The starting design is an antibody Fv that sits with loops from both its heavy chain (HC) and light chain (LC) against the bacterial hydrogenase maturation factor HypC.

Starting design: VH: EVQLVQSGAEVKKPGASVKVSCKASGYTFTYYIIHWVRQAPGQGLEWIGGILFNGSFIIYRRKFQGRVTMTADTSTSTVYMELSSLRSEDTAVYYCARDDIYPFEYWGQGTLVTVSS VL: DVQVTQSPSSLSASVGDRVTITCRSSQSAEDSFGFNYLSWYLHKPGKAPQLLIYWASNRASGVPDRFSGSGSGTDFTLTISSLQPEDFATYYCMQELIEETTFGQGTKVEIK

Target: MCLAIPGRVLSTVGDDPLTRVARVDFGGIVKEINLAFTPEAEIGDYVLVHVGFAITVIDEAEAARVFEHLERIGEIEAELESGPAS

Modelled complex:
Amino acid sequence: MCLAIPGRVLSTVGDDPLTRVARVDFGGIVKEINLAFTPEAEIGDYVLVHVGFAITVIDEAEAARVFEHLERIGEIEAELESGPAS
Amino acid sequence: EVQLVQSGAEVKKPGASVKVSCKASGYTFTYYIIHWVRQAPGQGLEWIGGILFNGSFIIYRRKFQGRVTMTADTSTSTVYMELSSLRSEDTAVYYCARDDIYPFEYWGQGTLVTVSS
Amino acid sequence: DVQVTQSPSSLSASVGDRVTITCRSSQSAEDSFGFNYLSWYLHKPGKAPQLLIYWASNRASGVPDRFSGSGSGTDFTLTISSLQPEDFATYYCMQELIEETTFGQGTKVEIK
Repeated sequence: MCLAIPGRVLSTVGDDPLTRVARVDFGGIVKEINLAFTPEAEIGDYVLVHVGFAITVIDEAEAARVFEHLERIGEIEAELESGPAS
Repeated sequence: EVQLVQSGAEVKKPGASVKVSCKASGYTFTYYIIHWVRQAPGQGLEWIGGILFNGSFIIYRRKFQGRVTMTADTSTSTVYMELSSLRSEDTAVYYCARDDIYPFEYWGQGTLVTVSS
Repeated sequence: DVQVTQSPSSLSASVGDRVTITCRSSQSAEDSFGFNYLSWYLHKPGKAPQLLIYWASNRASGVPDRFSGSGSGTDFTLTISSLQPEDFATYYCMQELIEETTFGQGTKVEIK
């Protein structure tokens, strides 16, 4: 759930660095993510999300490596299943 | 297997600084945050702050802002916590803990820091 | 600052007893995905804390079925259905928010 799920920035809203948010795609699931810690994030960037905030911007190749590692050891499946009501 | 190994016990005088290290070993597959947590004698656990393993994200508990500095050395997989202007109430066991998929699943062995006159 | 309060601060119990510990926070632990970032730890003197429950209700690997967690938002509960000799320890809840991670003050479970 936390740092392990990279997402792609689809759009951003707001001019204020402290309140700027993004709609972020996590493999077809879109959520609103706070960009206060990653003001450099742009549409098309990948981000790592921690407790509802993007904390670092990563490139597509690195995002793919992170996702591949999690899939290889089953971590992505377990994290998604542990969502709202686990 | 993930392991966190901390530097050894320290004895310091009031006003000094201490720097504790936390070296991560074992397979690391994703990004992780190393948190620092302390426990003073007879007290509960107290969070100090956290640092992303590569140093690109750092957060300190407000109480410690201005006295704590966390740094990371990715070449050695080691993070450091430095606490300055030490007081006797800073006497505690200091733990590092890893936060990735599961919150604070792996902990270091603890480092006793004693601040005495 | 976020305040996280456990209740009770201590309790005495016998092997086989059901034990319930509560954790209340001044700020919701729930994110936009519906995850509640509230976890429970067991801590014995001379050892590092051990993760028991993550995301309110999920048992960590190797944690016995007698431990269960529940709750959402600001109110959470750890239950030990039948206390065992190895369960006498101090228990902490922990809430993780982006700007602050906060431990409860702890609940010491002692043998009666």

Numbering is sequential along each chain; binder residues carry HC or LC, and unmarked residues are HypC's. HC Tyr31 lies against Leu48, Ile58, Glu62 and Val66, while HC Ile33 meets Leu3 and His50. HC Leu52, HC Phe57 and LC Ile98 share a largely hydrophobic surface made of Phe37, Val51, Phe53, Ile55 and Thr56.

Every structure here is computed, and every binding outcome is a prediction drawn from it, not a measurement. Each trial mutates the template, meaning the best design so far.

Problem: LC Phe35 rests on Ser82 and Gly83. True or false: LC F35L makes a weaker predicted binder?

Solution: False; predicted binding barely shifts, and the template stays. The leucine finds no lasting partner, which suggests that the ring's contacts with HypC's tail are worth little.

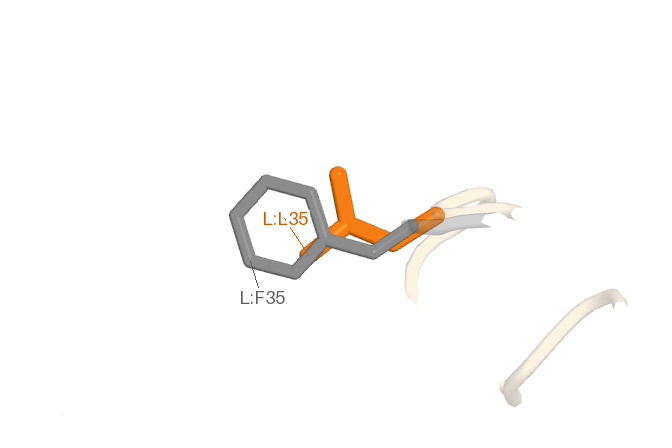
LC F35L, with the old binder laid onto the new pose, shows the old side chain in gray and the new in orange; target residues, blue elsewhere, are too distant to draw. Throughout, dashed lines are the polar contacts of just the one model drawn; the discussion ignores those that don't recur across predictions.

Problem: HC Leu52 touches Ile55 and Thr56, and LC Phe35 touches Ser82 and Gly83. Is HC L52R with LC F35Y bad news for binding?

Solution: Yes, predicted binding suffers badly, and the pair is dropped. The complex cannot be placed reliably, so there are no new contacts to read. A charge forced against hydrophobic Ile55 is a plausible cause, but the two mutations are not separated.

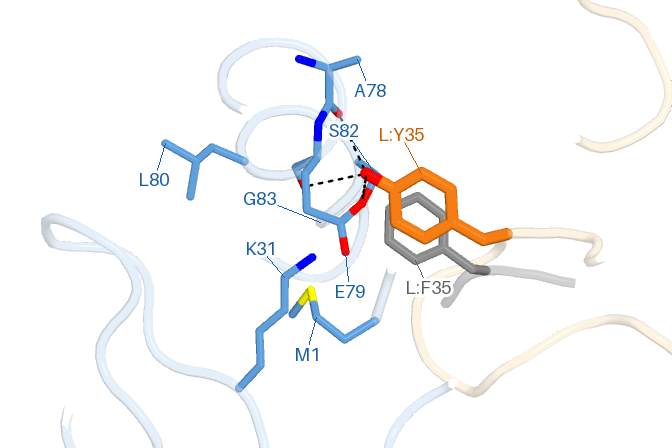
LC F35Y is shown with target residues including Lys31, Ser82 and Gly83.

Problem: LC Trp55 lies against Met1 and Ser82. Can you tell me whether LC W55V compromises binding?

Solution: No, modelled binding is intact, and the template is unchanged. Valine makes no consistent contact, so the large ring seems dispensable here.

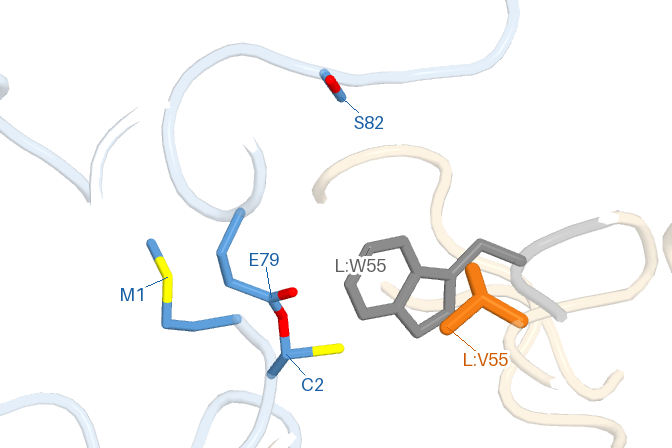
LC W55V is shown with target Met1, Cys2, Glu79 and Ser82.

Problem: LC Ile98 nestles among Phe37, Val51 and Phe53. True or false: LC I98V weakens binding?

Solution: False; the prediction hardly moves, and we keep isoleucine. Valine reaches the same residues, so a branched hydrophobic side chain one carbon smaller apparently suffices.

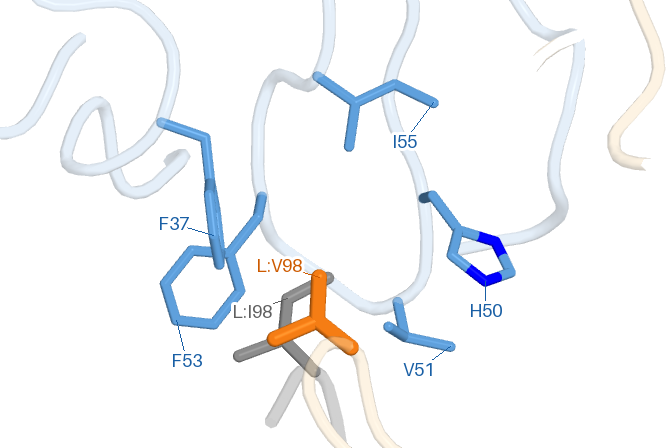
LC I98V appears with target Phe37, His50, Val51, Phe53 and Ile55.

Problem: HC Ile101 touches Ala4, and LC Phe33 leans on Lys31. Is HC I101F with LC F33N bad news?

Solution: No, good news: predicted binding rises sharply, and this becomes the template. HC Phe101 touches Ala4 and Glu79, while LC Asn33 keeps Lys31 and hydrogen-bonds to the backbone of Glu32. Nearby, LC Ser32 gains a hydrogen bond to Glu32 and LC Phe35 meets Lys31. A small polar residue may suit this charged strand, although this trial alone cannot divide the credit.

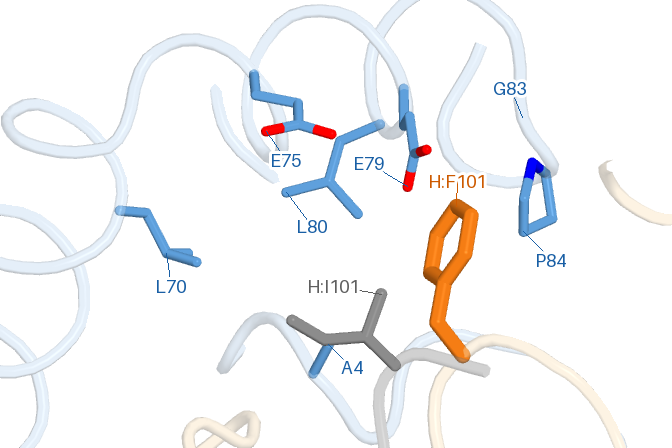
HC I101F is shown with target residues including Ala4, Leu70 and Glu79.

Problem: In this template, HC Tyr27 lies against His69 and hydrogen-bonds to it. Does HC Y27L compromise binding?

Solution: No, computed binding holds, and the template stays. Leucine loses hold of His69, while LC Ile98 picks up His50. Either the tyrosine contributes little or the new contact offsets its loss.

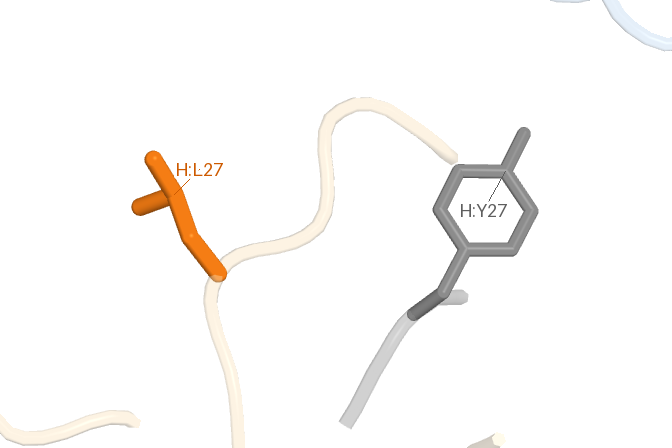
HC Y27L is overlaid on the new pose, with no target residue close enough to draw.

Problem: HC Tyr27 bonds to His69, and HC Phe101 touches Ala4 and Glu79. True or false: HC Y27F with HC F101V makes a weaker binder?

Solution: False; predicted binding is about the same, and neither is kept. HC Phe27 has no stable contact, and HC Val101 meets Cys2 instead. An aromatic ring at HC 101 looks optional.

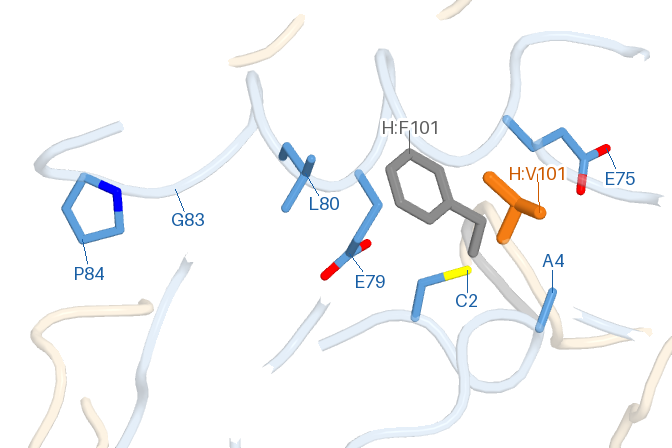
HC F101V appears with target residues including Cys2, Ala4 and Glu79.

Problem: Start from those same contacts with His69, Ala4 and Glu79. Is HC Y27L with HC F101I bad news?

Solution: No, the prediction is neutral, and the template stands. HC Leu27 has no regular partner, and HC Ile101 touches Cys2 and Ala4. Since HC Y27L alone is neutral too, restoring isoleucine seems to cost little, which points to LC F33N as the main source of the earlier gain.

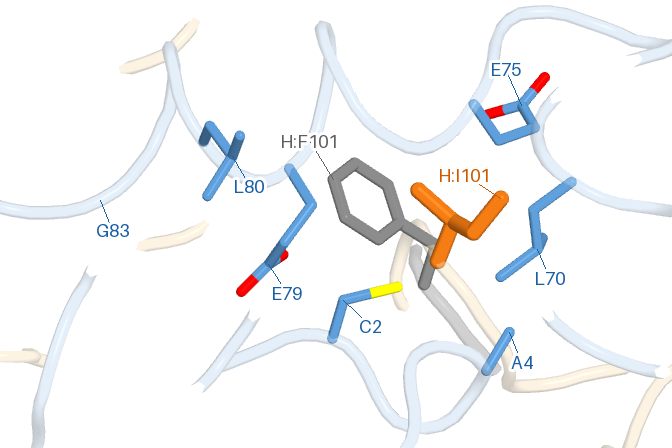
HC F101I is shown with target residues including Cys2, Ala4 and Leu70.

Problem: LC Phe35 now rests on Lys31 and Pro84. Can you tell me whether LC F35D compromises binding?

Solution: It doesn't; it strengthens predicted binding and joins the template. Aspartate forms a salt bridge with Lys31. Leucine here brings no gain in the starting design, so the benefit probably comes from pairing charges more than from removing the ring.

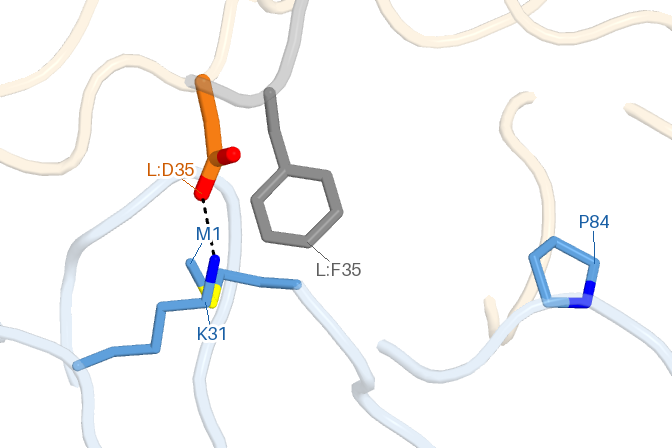
LC F35D is shown with target Met1, Lys31 and Pro84.

Problem: HC Thr28 has no persistent contact with HypC. True or false: HC T28I weakens binding?

Solution: False; computed binding scarcely changes, and threonine stays. Isoleucine finds no partner either, so its extra hydrophobic surface presumably has nothing to cover.

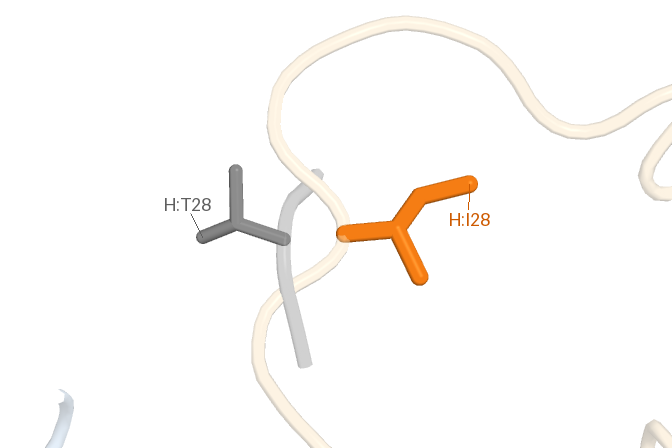
HC T28I is overlaid on the new pose, with no target residue near enough to show.

Problem: LC Asp31 grazes Met1 and Gly52, and LC Tyr37 sits on Val51. Is LC D31M with LC Y37M bad news?

Solution: Yes, predicted binding falls steeply, and both are discarded. Each methionine touches Val51, but LC Ser32 and LC Asn33 lose their hydrogen bonds to Glu32, and LC Asn33 no longer rests against it. One or both of the original residues may hold the loop in position for its neighbours.

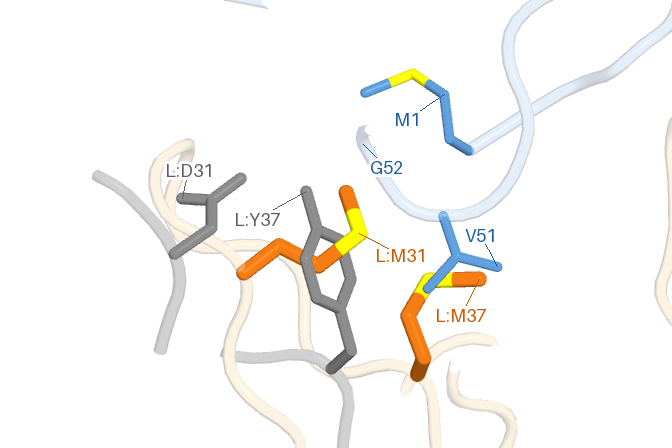
LC Y37M and LC D31M appear with target Met1, Val51 and Gly52.

Problem: The framework residue LC Tyr54 makes no sustained contact with HypC. Does LC Y54F compromise binding?

Solution: No, predicted binding is intact, and the template stays. Phenylalanine is equally unengaged, so the hydroxyl seems to do little for the interface.

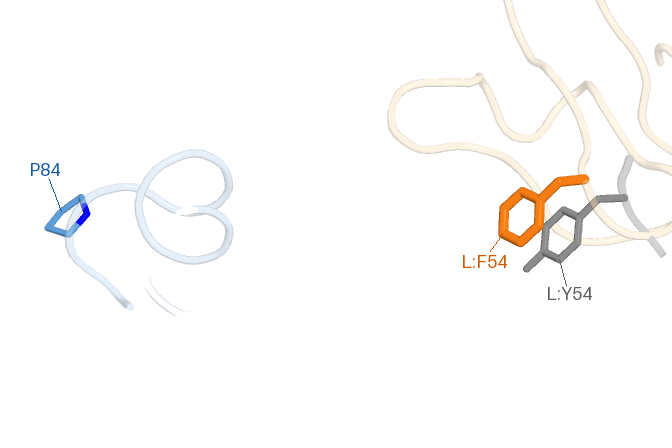
LC Y54F is shown with target Pro84.

Problem: LC Asn33 touches Lys31 and Glu32 and hydrogen-bonds to the latter's backbone. True or false: LC N33F makes a weaker binder?

Solution: True, it is predicted to be weaker, so asparagine stays. Phenylalanine touches both residues, but its side chain cannot make the hydrogen bond. This reversal isolates the position and suggests that the bond is what makes asparagine valuable.

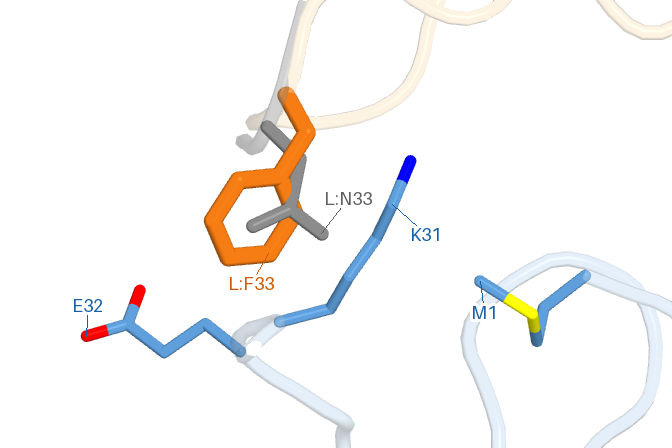
LC N33F is shown with target Met1, Lys31 and Glu32.

Problem: LC Asn33 has that same hold on Lys31 and Glu32, while LC Leu97 only brushes Val51. Is LC N33F with LC L97D bad news?

Solution: Yes, modelled binding suffers, and the pair is set aside. The backbone bond disappears again, LC Asp97 still only skims Val51, and LC Glu99 leaves Phe37. LC N33F could explain the decline by itself, and the aspartate offers no evident rescue.

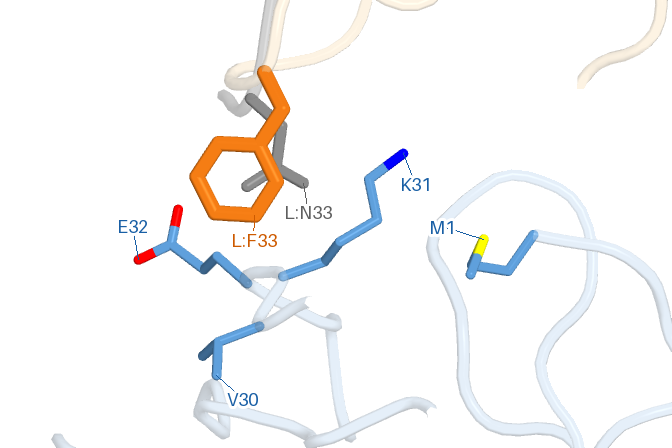
LC N33F appears with target Met1, Val30, Lys31 and Glu32.

Problem: HC Asp99 makes only glancing contact with Leu3 and His50. Can you tell me whether HC D99L compromises binding?

Solution: Yes, predicted binding is compromised, and aspartate stays. Leucine has no lasting contact, and the surroundings shift: HC Ile33 trades Leu3 for Ile55, HC Tyr32 gains Ala4, HC Phe101 loses Cys2, and LC Glu99 loses Phe37. The aspartate may help shape its loop or provide a suitable polar neighbour for His50.

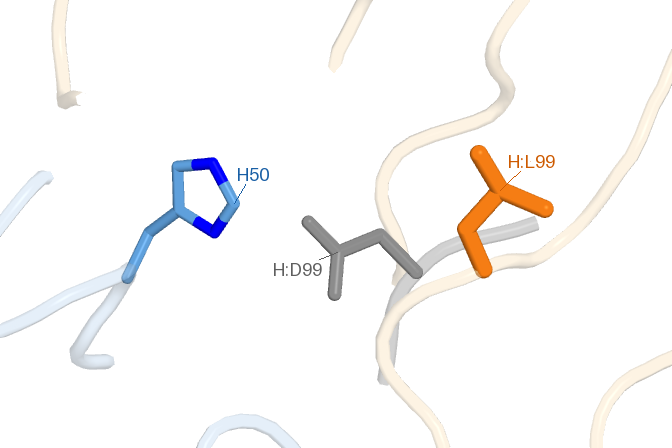
HC D99L is shown with target His50.

Problem: HC Phe29 lies on Leu70 in the template. True or false: HC F29E makes a weaker binder?

Solution: False, it becomes a stronger predicted binder and the new template. Glutamate lies against His69 and hydrogen-bonds to it, a polar pairing unavailable to phenylalanine that plausibly explains the gain. Elsewhere, LC Trp55 takes over Cys2 from HC Phe101, and LC Glu99 leaves Phe37.

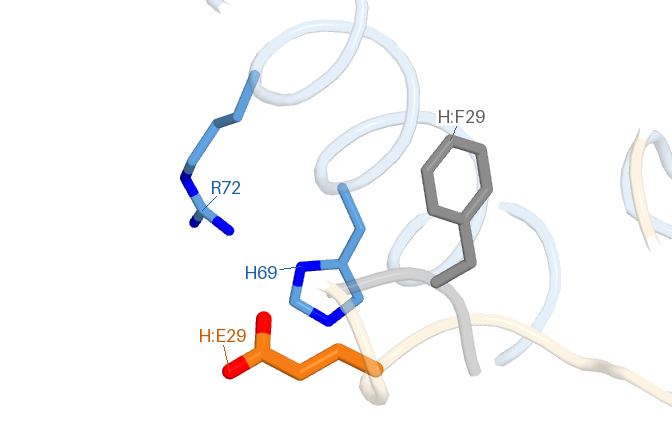
HC F29E is overlaid on the new pose, with target His69 and Arg72.

Problem: HC Phe101 now sits against Ala4 and Leu70. Is HC F101Y bad news?

Solution: Yes, computed binding suffers, and phenylalanine stays. Tyrosine meets Cys2, Ile5 and Glu79 instead, while LC Ile98 gains His50. With valine and isoleucine tolerated in earlier pairs, the likely difficulty is a hydroxyl in a site that prefers nonpolar groups.

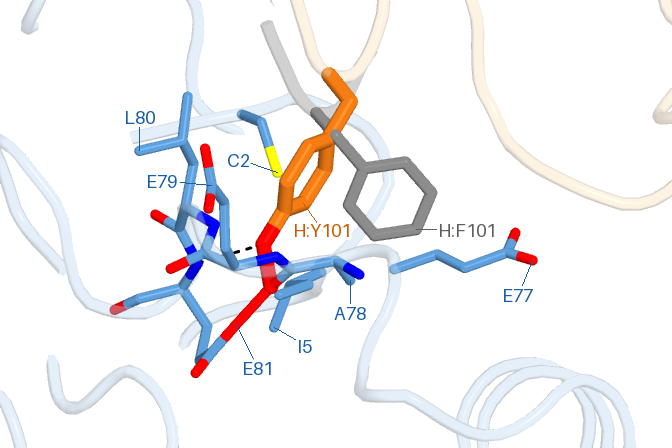
HC F101Y appears with target residues including Cys2, Ile5 and Glu79.

Problem: HC Asp99 still just brushes Leu3 and His50. Does HC D99R compromise binding?

Solution: Yes, predicted binding weakens, and the template stands. Arginine rests on His50, as does LC Ile98, and HC Phe101 regains Cys2, so the contacts do not explain the loss. With leucine also unfavorable, the position seems to prefer aspartate's small size or negative charge.

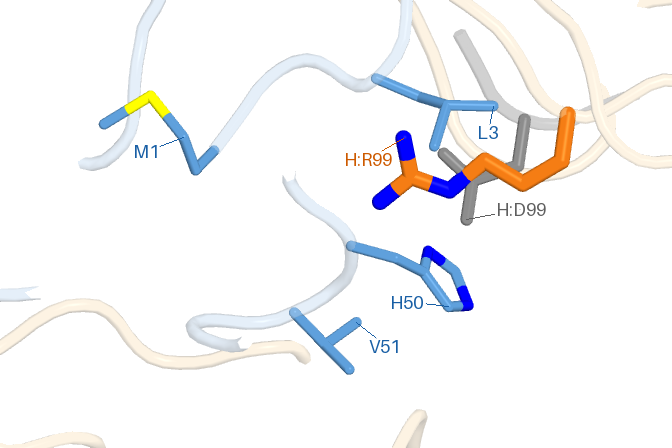
HC D99R is shown with target Met1, Leu3, His50 and Val51.

The best design in the series carries HC F29E, HC I101F, LC F33N and LC F35D. It is predicted to bind far better than the starting design, and its interface is modelled with confidence.

Final design: VH: EVQLVQSGAEVKKPGASVKVSCKASGYTETYYIIHWVRQAPGQGLEWIGGILFNGSFIIYRRKFQGRVTMTADTSTSTVYMELSSLRSEDTAVYYCARDDFYPFEYWGQGTLVTVSS VL: DVQVTQSPSSLSASVGDRVTITCRSSQSAEDSNGDNYLSWYLHKPGKAPQLLIYWASNRASGVPDRFSGSGSGTDFTLTISSLQPEDFATYYCMQELIEETTFGQGTKVEIK

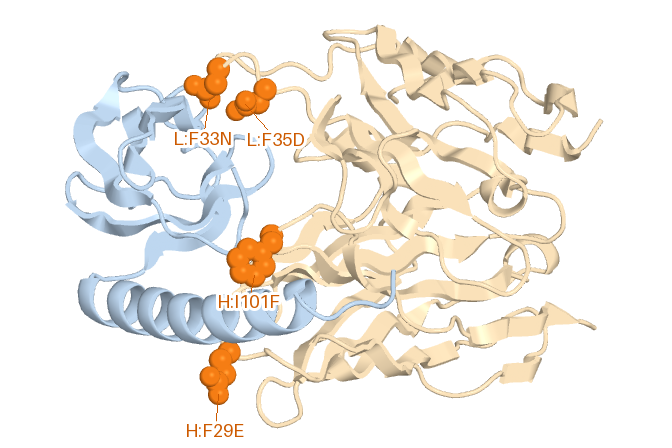
The whole final complex shows HypC in pale blue and the binder in pale orange, with side chains that differ from the start as orange spheres.

What, then, does HypC want from a binder? Along its Lys31 and Glu32 strand, the predictions favor small polar partners: aspartate at LC 35 for the lysine's charge, and asparagine at LC 33 for the backbone, with LC Ser32 bonding alongside. At the helix bearing His69, they favor glutamate over phenylalanine at HC 29.

The modelled interface also keeps a largely hydrophobic core. HC Tyr31 covers the surface around Leu48 and Ile58 and bonds to Glu62, HC Ile33 meets Leu3 and His50, and HC Leu52, HC Phe57, LC Tyr37 and LC Ile98 cover the patch around Phe37, Val51 and Ile55. The backbone of HC Asp100 pairs with those of Leu3 and Ala4. Most of these positions are not varied alone, so their importance is inferred from the structure. Nonpolar side chains suit LC 98 and HC 101, with some freedom in size, while HC 27, HC 28, LC 54 and LC 55 tolerate the mutations tried.

The predictions argue against phenylalanine at LC 33, tyrosine at HC 101, and leucine or arginine at HC 99, however lightly its aspartate touches the target. They argue most strongly against combining HC L52R with LC F35Y, and against replacing both LC Asp31 and LC Tyr37 with methionine.